# Tuning an antibody against a ribosomal protein acetyltransferase

The target was [ribosomal protein bS18]-alanine N-acetyltransferase from Actinomycetota.

Target sequence: MPVTSATIRSMQWSDVESVVALEQQLFPVDAWSPEAFWAELALVPQTRCYIVAVDSHEQIVGYAGLFNAGSDADIQTVAVAPDAQGRGIGRLLLRSLLDTARSRGSSRVFLEVRSDNASAMAMYLAHGFEQLNVRRDYYAPGVDAVVMRLMVGHE

Starting antibody Fv, numbered sequentially along its heavy (H:) and light (L:) chains, with target residues left unprefixed below: VH: QVQLVQSGAEVKKPGASVKVSCKASGYTFTGFYLHWVRQAPGQGLEWMGYIDTEGGTAEYNQKFKDRVTMTRDTSTSTVYMELSSLRSEDTAVYYCARVAPFGPGFAYWGQGTLVTVSS VL: DVVMTQSPLSLPVTLGQPASISCRSSQSFLNDDGGIFLHWFQQRPGQSPRRLIYKIFVLDSGVPDRFSGSGSGTDFTLKISRVEAEDVGVYYCSQGLQNPITFGGGTKVEIK

Predicted structure:
């Protein structure tokens, strides 16, 4: 699909209800609560960056979050509404977080992904993330925790 | 909201066995292993093992493998840890714990169960 | 087994002063850039452990930014930039990459 018309902006407290609804849809086993998102937003901009992707009708179709400290950053989440997947929104969110990491002086960006999330792994590999370590069967039999890293150059 | 609620404190004599329970709620029970970690008074944390809540198999720290048995009951979303041939050095608080779906490490801990072994 | 060695074991600190806790692993199972299963737990008196920092440097939700983690290879550090009364407790590092999962011996932080 060509690049969608979705735009990226900072997540605000008023977005949390919509974000939680998506979180519950996407992660029904262990969705974050509104309180967890509030706790993350309270740390923006010192050690956090949270963003949303918004379509032409002002609907939140995705969200993402970054932790940063010193030269290291960690991608906390990148999530796209099921009806909006496959339209490049995940890449838009990821690139925005990576730009933020660069601007804040990060030289390394890390993330963890479940081994059974092939779509997410493919996106991260395509952006230059490399697999560093695997904790086998970490979540369940055959479901590993895969840690990936991107080395970030300043441009 | 993930919760891990453990059974109450126990007092046992040396040579006996104890069975501690951990009831999980707020998530799909079979989607995550449950681990056990103990802490003797004034001492640090010691990992005992985990149970595969779906299949019922367990992996134990070799230190305990001859004395520990972990089981689960999927109908009640509960895991059990049984430690046999108790000694005074087994006096400890026993915790169940679960990893987070995002970000590794034990994000969720039960409240702990004090097991006292005294002659 | 991977042995996690913490120092100091006891750390009395004046309120408002910095604190630094060292953790060393007996094996370099973590590569230079990927100590992804090296975590820090805080245990306040009478409470269950609480995950404080995961993946060397990532603060858990609700953890104030006066806490920081760093390190690579076999050497890792937890820092508190300004110790507050609520920071009293025992801090443990942990490795979760290789079974058995192992913890450092703990560092007791107390206000003097």
């Amino acid at each position: 699909m060509p690049v969608t018309s979705a735009t990226i902006r900072s997540m605000q407290w008023s977005d949390v209800e919509s974000v939680v609804a998506l979180e519950q849809q996407l992660f029904p086993v262990d969705a974050w609560s509104p309180e967890a998102f509030w706790a993350e937003l309270a740390l923006v901009p010192q050690t956090r960056c949270y963003i949303v992707a918004v379509d032409s009708h002002e609907q939140i179709v995705g969200y993402a979050g970054l932790f940063n400290a010193g030269s290291d950053a960690d991608i906390q989440t990148v999530a796209v509404a099921p009806d909006a997947q496959g339209r490049g929104i995940g890449r838009l969110l990821l690139r925005s977080l990576l730009d933020t990491a660069r601007s804040r002086g990060s030289s390394r960006v890390f993330l963890e992904v479940r081994s059974d999330n092939a779509s997410a792994m493919a996106m991260y590999l395509a952006h230059g993330f490399e697999q560093l370590n695997v904790r086998r069967d970490y979540y369940a039999p055959g479901v590993d925790a895969v840690v990936m890293r991107l080395m970030v150059g300043h441009e | 909201q993930v919760q891990l609620v453990q059974s109450g404190a126990e007092v046992k004599k040396p040579g006996a066995s104890v069975k501690v329970s951990c009831k999980a709620s707020g998530y799909t029970f079979t989607g995550f292993y449950l681990h056990w970690v103990r802490q003797a008074p004034g001492q640090g944390l010691e990992w005992m093992g985990y149970i595969d809540t779906e299949g019922g198999t367990a992996e134990y720290n070799q230190k305990f493998k001859d004395r520990v048995t972990m089981t689960r009951d999927t109908s009640t979303s509960t895991v059990y840890m049984e430690l046999s041939s108790l000694r005074s050095e087994d006096t400890a608080v026993y915790y169940c714990a679960r990893v987070a779906p995002f970000g590794p490490g034990f994000a969720y801990w039960g409240q702990g169960t004090l097991v006292t072994v005294s002659s | 087994d991977v042995v996690m060695t913490q120092s100091p074991l006891s750390l009395p600190v004046t309120l408002g002063q910095p604190a630094s806790i060292s953790c060393r692993s007996s094996q370099s199972f973590l590569n230079d850039d990927g100590g992804i299963f090296l975590h820090w737990f805080q245990q306040r008196p009478g409470q269950s452990p609480r995950r404080l920092i995961y993946k060397i440097f990532v603060l858990d939700s609700g953890v104030p930014d006066r806490f920081s983690g760093s390190g690579s290879g076999t050497d890792f550090t937890l820092k508190i930039s300004r110790v507050e009364a609520e920071d009293v407790g025992v801090y443990y590092c942990s490795q979760g990459l290789q079974n058995p999962i192992t913890f450092g011996g703990g560092t007791k932080v107390e206000i003097k």

However plausible they look, all the structures and binding effects here were computed, not measured.

1. The first candidate made the mutation H:F32->L in CDR-H1, where the phenylalanine had rested against the target's V29 and Y139. Predicted affinity was higher, and this became the reference. The leucine kept V29 and traded Y139 for D30. In CDR-H3, H:F102 reached W32, and the backbone hydrogen bond to Y138 shifted from H:G105 to H:A100. A smaller hydrophobic side chain may have let the neighboring loop settle more comfortably.

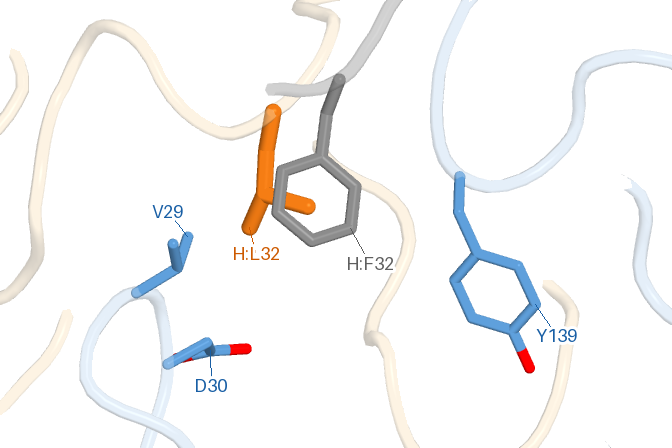
H:F32->L beside V29, D30 and Y139, with the old side chain in gray, the new one in orange and target residues in blue. Each close-up shows one of several predicted models, with close polar atoms joined by dashes; some don't hold up in repeat predictions, and the text doesn't count them.

2. Next came H:P101->R and H:F102->I, both in CDR-H3. The proline had touched D30 and made a backbone hydrogen bond to Y139, while the phenylalanine lay against F27 and W32. The pair was predicted to boost binding and joined H:L32 in the reference. The arginine gave up Y139 but formed a salt bridge with E23, leaned on F27 and D30, and hydrogen-bonded to D30 through both backbone and side chain. The isoleucine retained W32. A long, positive side chain seemed well matched to this acidic, partly aromatic patch, though the two mutations could not be credited separately.

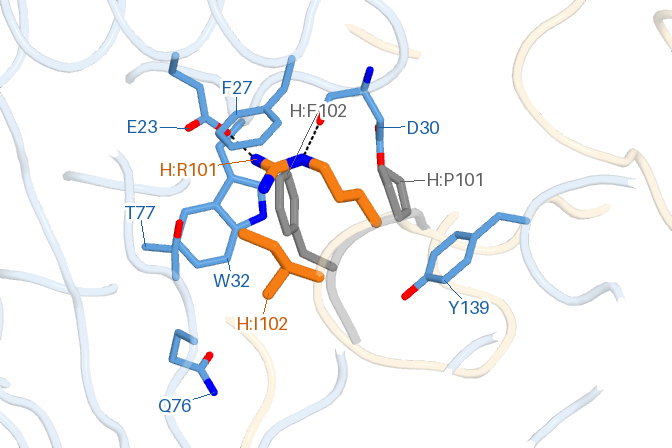
H:P101->R and H:F102->I among E23, F27, D30, W32 and Y139.

3. This candidate combined H:G31->W, at a CDR-H1 glycine that only grazed V29 and Y139, with H:I102->L, at the residue touching W32. The predicted effect was strongly negative. Yet the tryptophan lay against P28 and V29, and the leucine still met W32, so the contacts did not explain the drop. Losing glycine's flexibility or isoleucine's shape might have strained a loop.

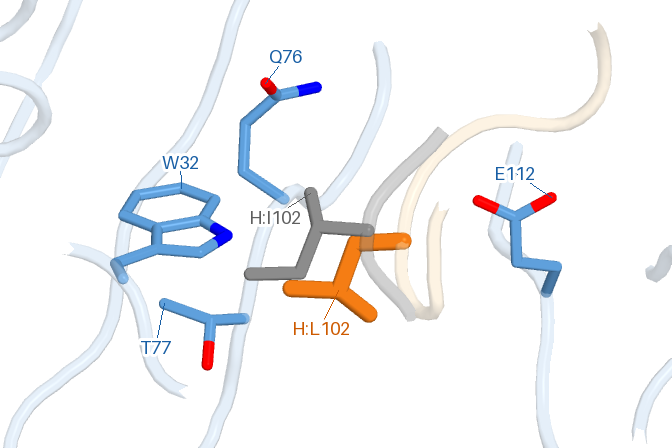
H:I102->L near W32, Q76, T77 and E112.

4. H:R101->V replaced only the arginine that linked E23, F27 and D30. Predicted affinity was far lower. Valine touched V29 and D30 and preserved the backbone hydrogen bond to D30, but lost E23, F27 and the side-chain hydrogen bond. Farther away, L:L59 lost its backbone bond to R48. As a lone mutation, this was good evidence that the arginine mattered, probably through its reach and charge.

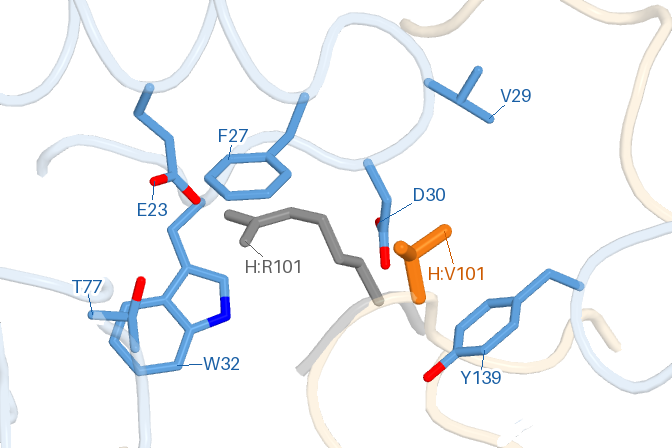
H:R101->V with E23, F27, V29 and D30.

5. The same arginine changed again in H:R101->Y, alongside L:N99->D in CDR-L3, where the asparagine had hydrogen-bonded to R135. Together they were predicted to diminish binding. Tyrosine contacted F27, V29 and D30 and hydrogen-bonded to R114, while the aspartate made a salt bridge with R135. However, the E23 salt bridge disappeared and H:I102 came off W32. Those losses may have outweighed the new contacts.

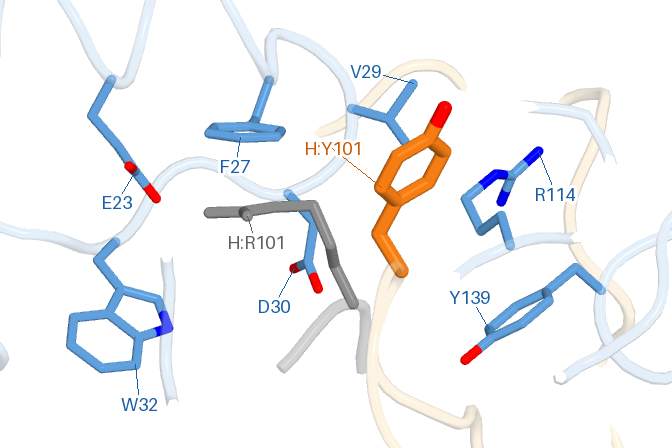
H:R101->Y surrounded by E23, F27, V29, D30 and R114.

6. Here L:N99->D, at the partner of R135, was paired with H:I102->F, which replaced the isoleucine on W32 with the original residue. The predicted effect was negative. The aspartate again paired with R135, but the phenylalanine now sat against T77 instead of W32. Perhaps the ring fitted differently with arginine next door. The aspartate could also have been responsible, since it was never tested alone.

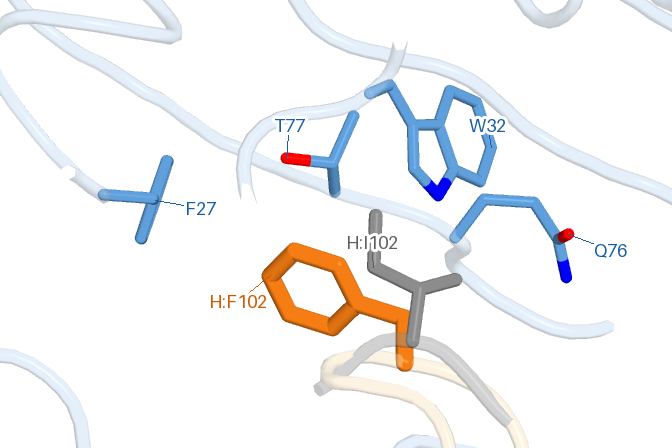
H:I102->F near F27, W32, Q76 and T77.

7. L:D33->E lengthened a CDR-L1 aspartate that formed salt bridges with R108 and R149 and touched F110 and L132. Predicted affinity was essentially unchanged, and the reference stayed. Glutamate kept only L132, while H:G103 gained a backbone bond to Y138 and L:F37 reached V134. Either the salt bridges were worth little, as is common near solvent, or these gains offset them.

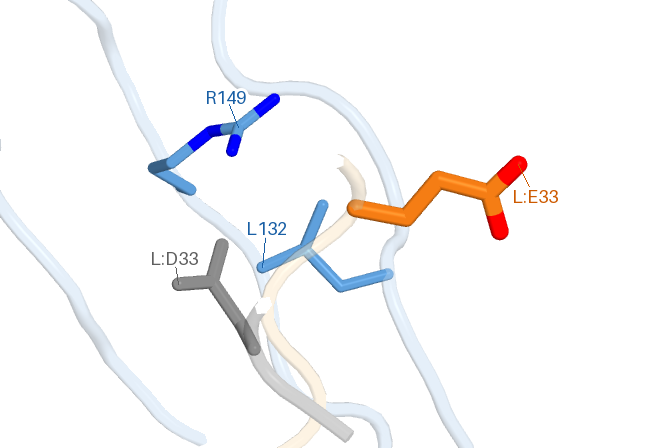
L:D33->E beside L132 and R149, with the old binder overlaid on the new pose.

8. H:G103->N added a side chain to a CDR-H3 glycine whose backbone hydrogen-bonded to E112. This was predicted to diminish binding. The E112 bond survived and another formed to Y138, although H:L32 lost D30. The contacts offered little explanation, but the loop may have favored a backbone shape that comes most easily to glycine.

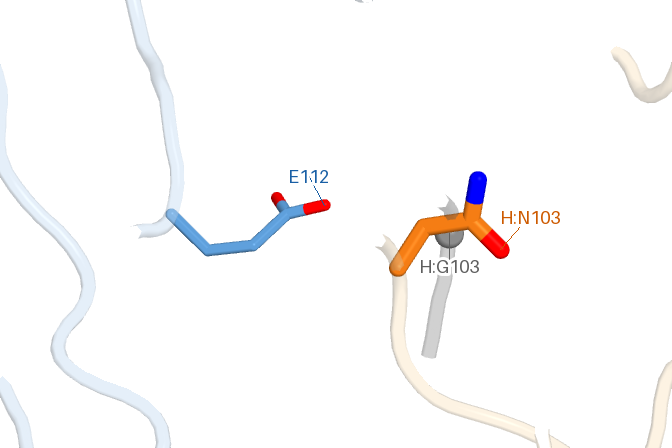
H:G103->N next to E112.

9. Two CDR-L3 residues changed in L:L97->R and L:N99->Y. The leucine had touched N133 and bonded to R135 through its backbone, and the asparagine had also hydrogen-bonded to R135. Predicted affinity came out lower. The arginine still met N133 and the tyrosine lay against R135, but neither hydrogen bond remained. Losing those bonds, and placing a positive charge near R135, were both plausible costs.

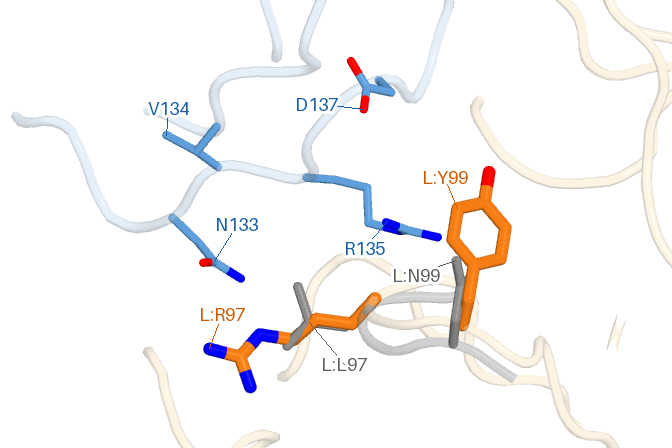
L:L97->R and L:N99->Y along N133, V134, R135 and D137.

10. H:Y27->T shrank a CDR-H1 tyrosine that only brushed V29. The predicted effect was neutral, so the mutation was not kept. Threonine made glancing contact with P28, D30 and A31, and H:Y108 picked up a hydrogen bond to D30. This position appeared too peripheral to matter much.

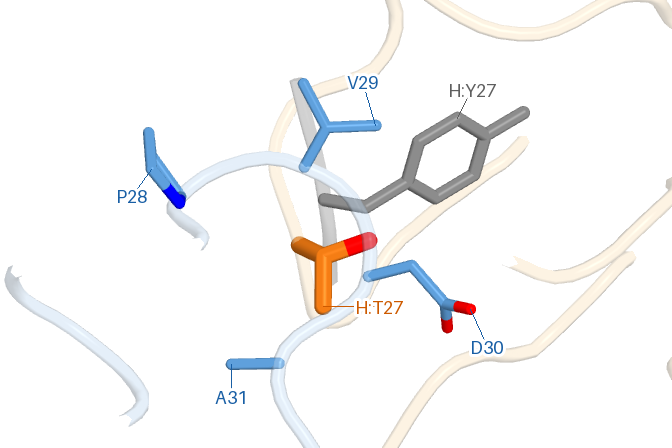
H:Y27->T near P28, V29, D30 and A31.

11. This candidate joined H:R101->K, at the arginine spanning E23, F27 and D30, to L:G34->Y, at a CDR-L1 glycine that skimmed N133. The predicted effect was negative. Lysine preserved the E23 salt bridge and most other contacts, but not the side-chain hydrogen bond to the D30 backbone. The tyrosine met F110, while L:D33 lost F110 and L132. Charge alone may have been insufficient at H:101, or the new ring may have crowded CDR-L1.

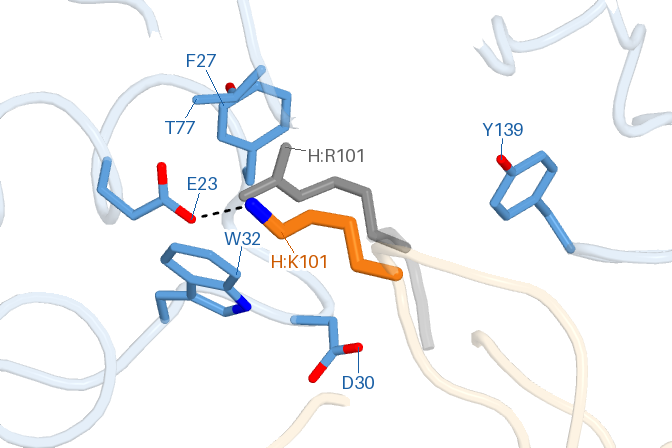
H:R101->K with E23, F27 and D30.

12. H:G31->N and H:L32->T made CDR-H1 more polar. The glycine had been in faint contact with V29 and Y139, and the leucine had packed against V29 and D30. The pair was predicted to diminish binding. Asparagine only grazed Y139 and A140, and threonine only grazed V29 and Y139. Losing the leucine's packing was a likely cost, though both candidates that replaced H:G31 also fared poorly.

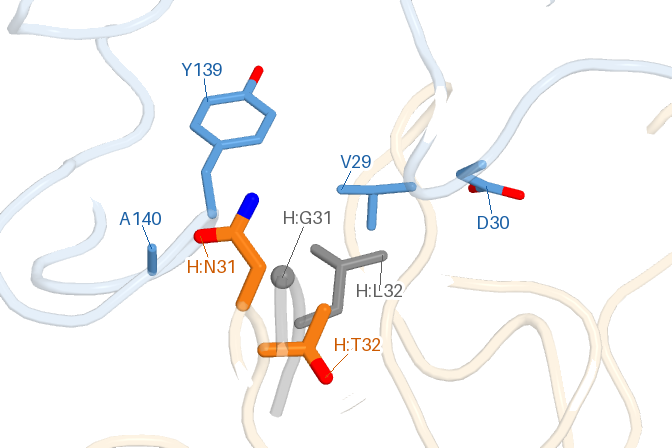
H:G31->N and H:L32->T near V29, D30, Y139 and A140.

13. H:Y27->Q altered the tyrosine at the fringe of V29, and H:R98->N replaced a CDR-H3 arginine that formed a salt bridge with D30. Predicted affinity was lower. Glutamine hydrogen-bonded to the A31 backbone, but the asparagine found no lasting partner. H:L32 also lost D30, and L:L97 lost its bond to R135. Since H:27 had tolerated threonine, the missing salt bridge was the likelier cause.

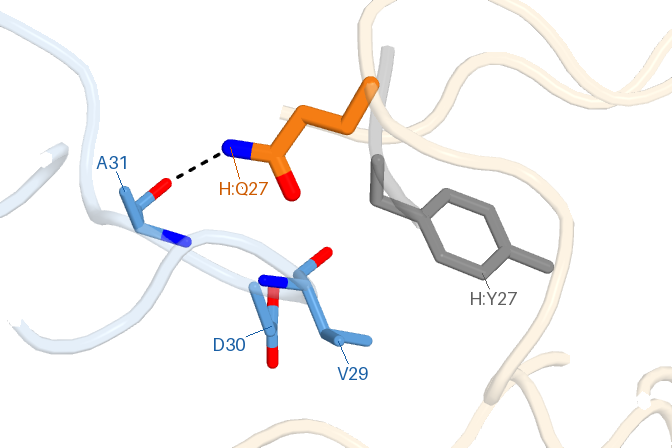
H:Y27->Q beside V29, D30 and A31.

14. L:F37->Y changed a CDR-L1 ring lying on R135 and V147, and L:S61->H changed a CDR-L2 serine hydrogen-bonded to E40. Predicted affinity held about level, and neither was adopted. Tyrosine kept the old contacts and added a hydrogen bond to E112. Histidine rested against A36 and E40 without the serine's bond. A gain and a loss may have canceled, or both may have been minor.

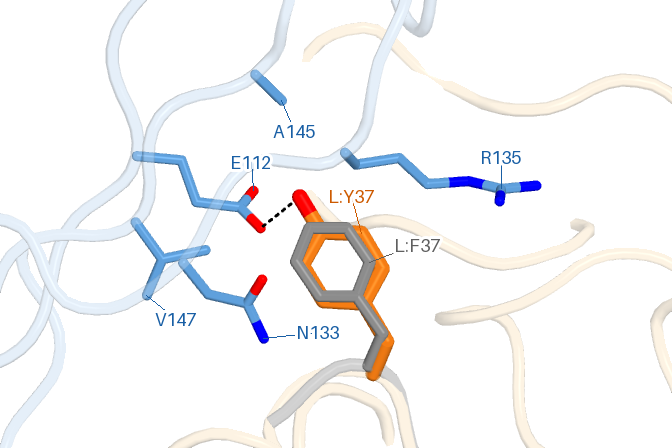
L:F37->Y among E112, R135 and V147.

15. L:L30->S and L:I36->V both trimmed CDR-L1. The leucine had no consistent target contact, while the isoleucine touched F110 and V147. The predicted effect was positive, and the pair entered the reference. Serine hydrogen-bonded to N133, which the valine only brushed. L:L97 now packed against R135, while L:D33 left F110 and L132. Swapping an idle hydrophobic residue for a hydrogen-bonding one may have helped, as may a reseating of the loop, but neither mutation was tried alone.

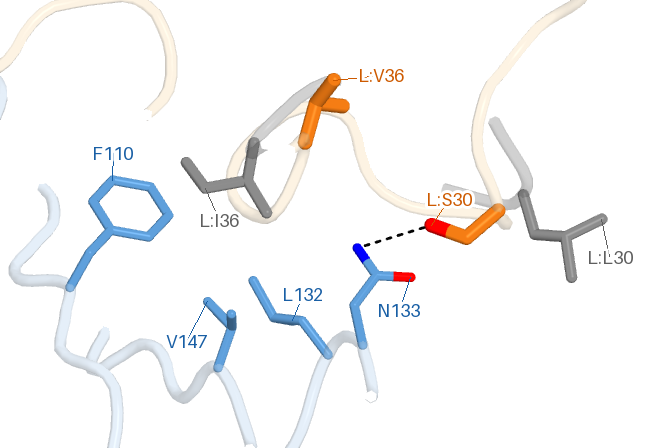
L:L30->S and L:I36->V near F110, L132, N133 and V147.

Candidate 15 was the best overall, carrying H:F32->L, H:P101->R, H:F102->I, L:L30->S and L:I36->V. Its predicted affinity was far higher than the starting design's, and its interface was modeled with confidence.

Final sequence: VH: QVQLVQSGAEVKKPGASVKVSCKASGYTFTGLYLHWVRQAPGQGLEWMGYIDTEGGTAEYNQKFKDRVTMTRDTSTSTVYMELSSLRSEDTAVYYCARVARIGPGFAYWGQGTLVTVSS VL: DVVMTQSPLSLPVTLGQPASISCRSSQSFSNDDGGVFLHWFQQRPGQSPRRLIYKIFVLDSGVPDRFSGSGSGTDFTLKISRVEAEDVGVYYCSQGLQNPITFGGGTKVEIK

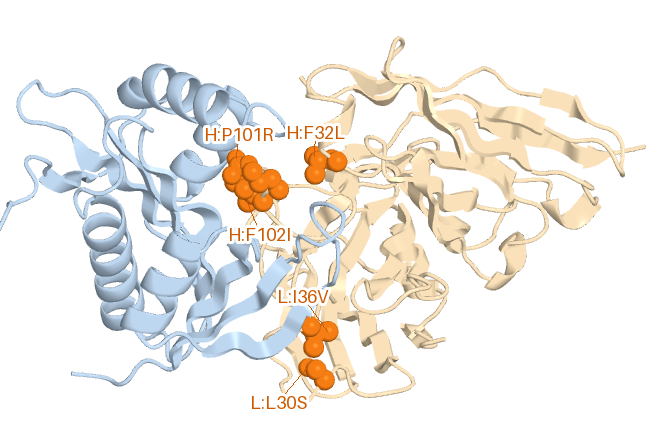
The final complex, with the target in pale blue, the binder in pale orange and side chains that differ from the start as orange spheres.

For the heavy chain, the predictions favored positive charge facing the target's acidic E23 and D30. The clearest case was arginine at H:101, with support for another at H:98. Around them, the preferred residues were medium-sized and hydrophobic: leucine at H:32 against V29 and D30, and isoleucine at H:102 against W32. Glycine remained the safest choice at H:31 and H:103.

For the light chain, the predictions favored a small polar residue at L:30 facing N133, together with valine at L:36. R135 was best met by hydrogen bonds from L:N99 and the CDR-L3 backbone, plus an aromatic ring at L:37. The final model also placed hydrophobic L:F57, L:V58 and L:L59 on F67, and L:K55 against D74 and E112, though none of these was varied.

The changes to avoid, on these predictions, were removing the CDR-H3 arginines, adding side chains to the loop glycines tested, and giving up the hydrogen bonds to R135. An extra contact or salt bridge did not in itself mean higher predicted affinity.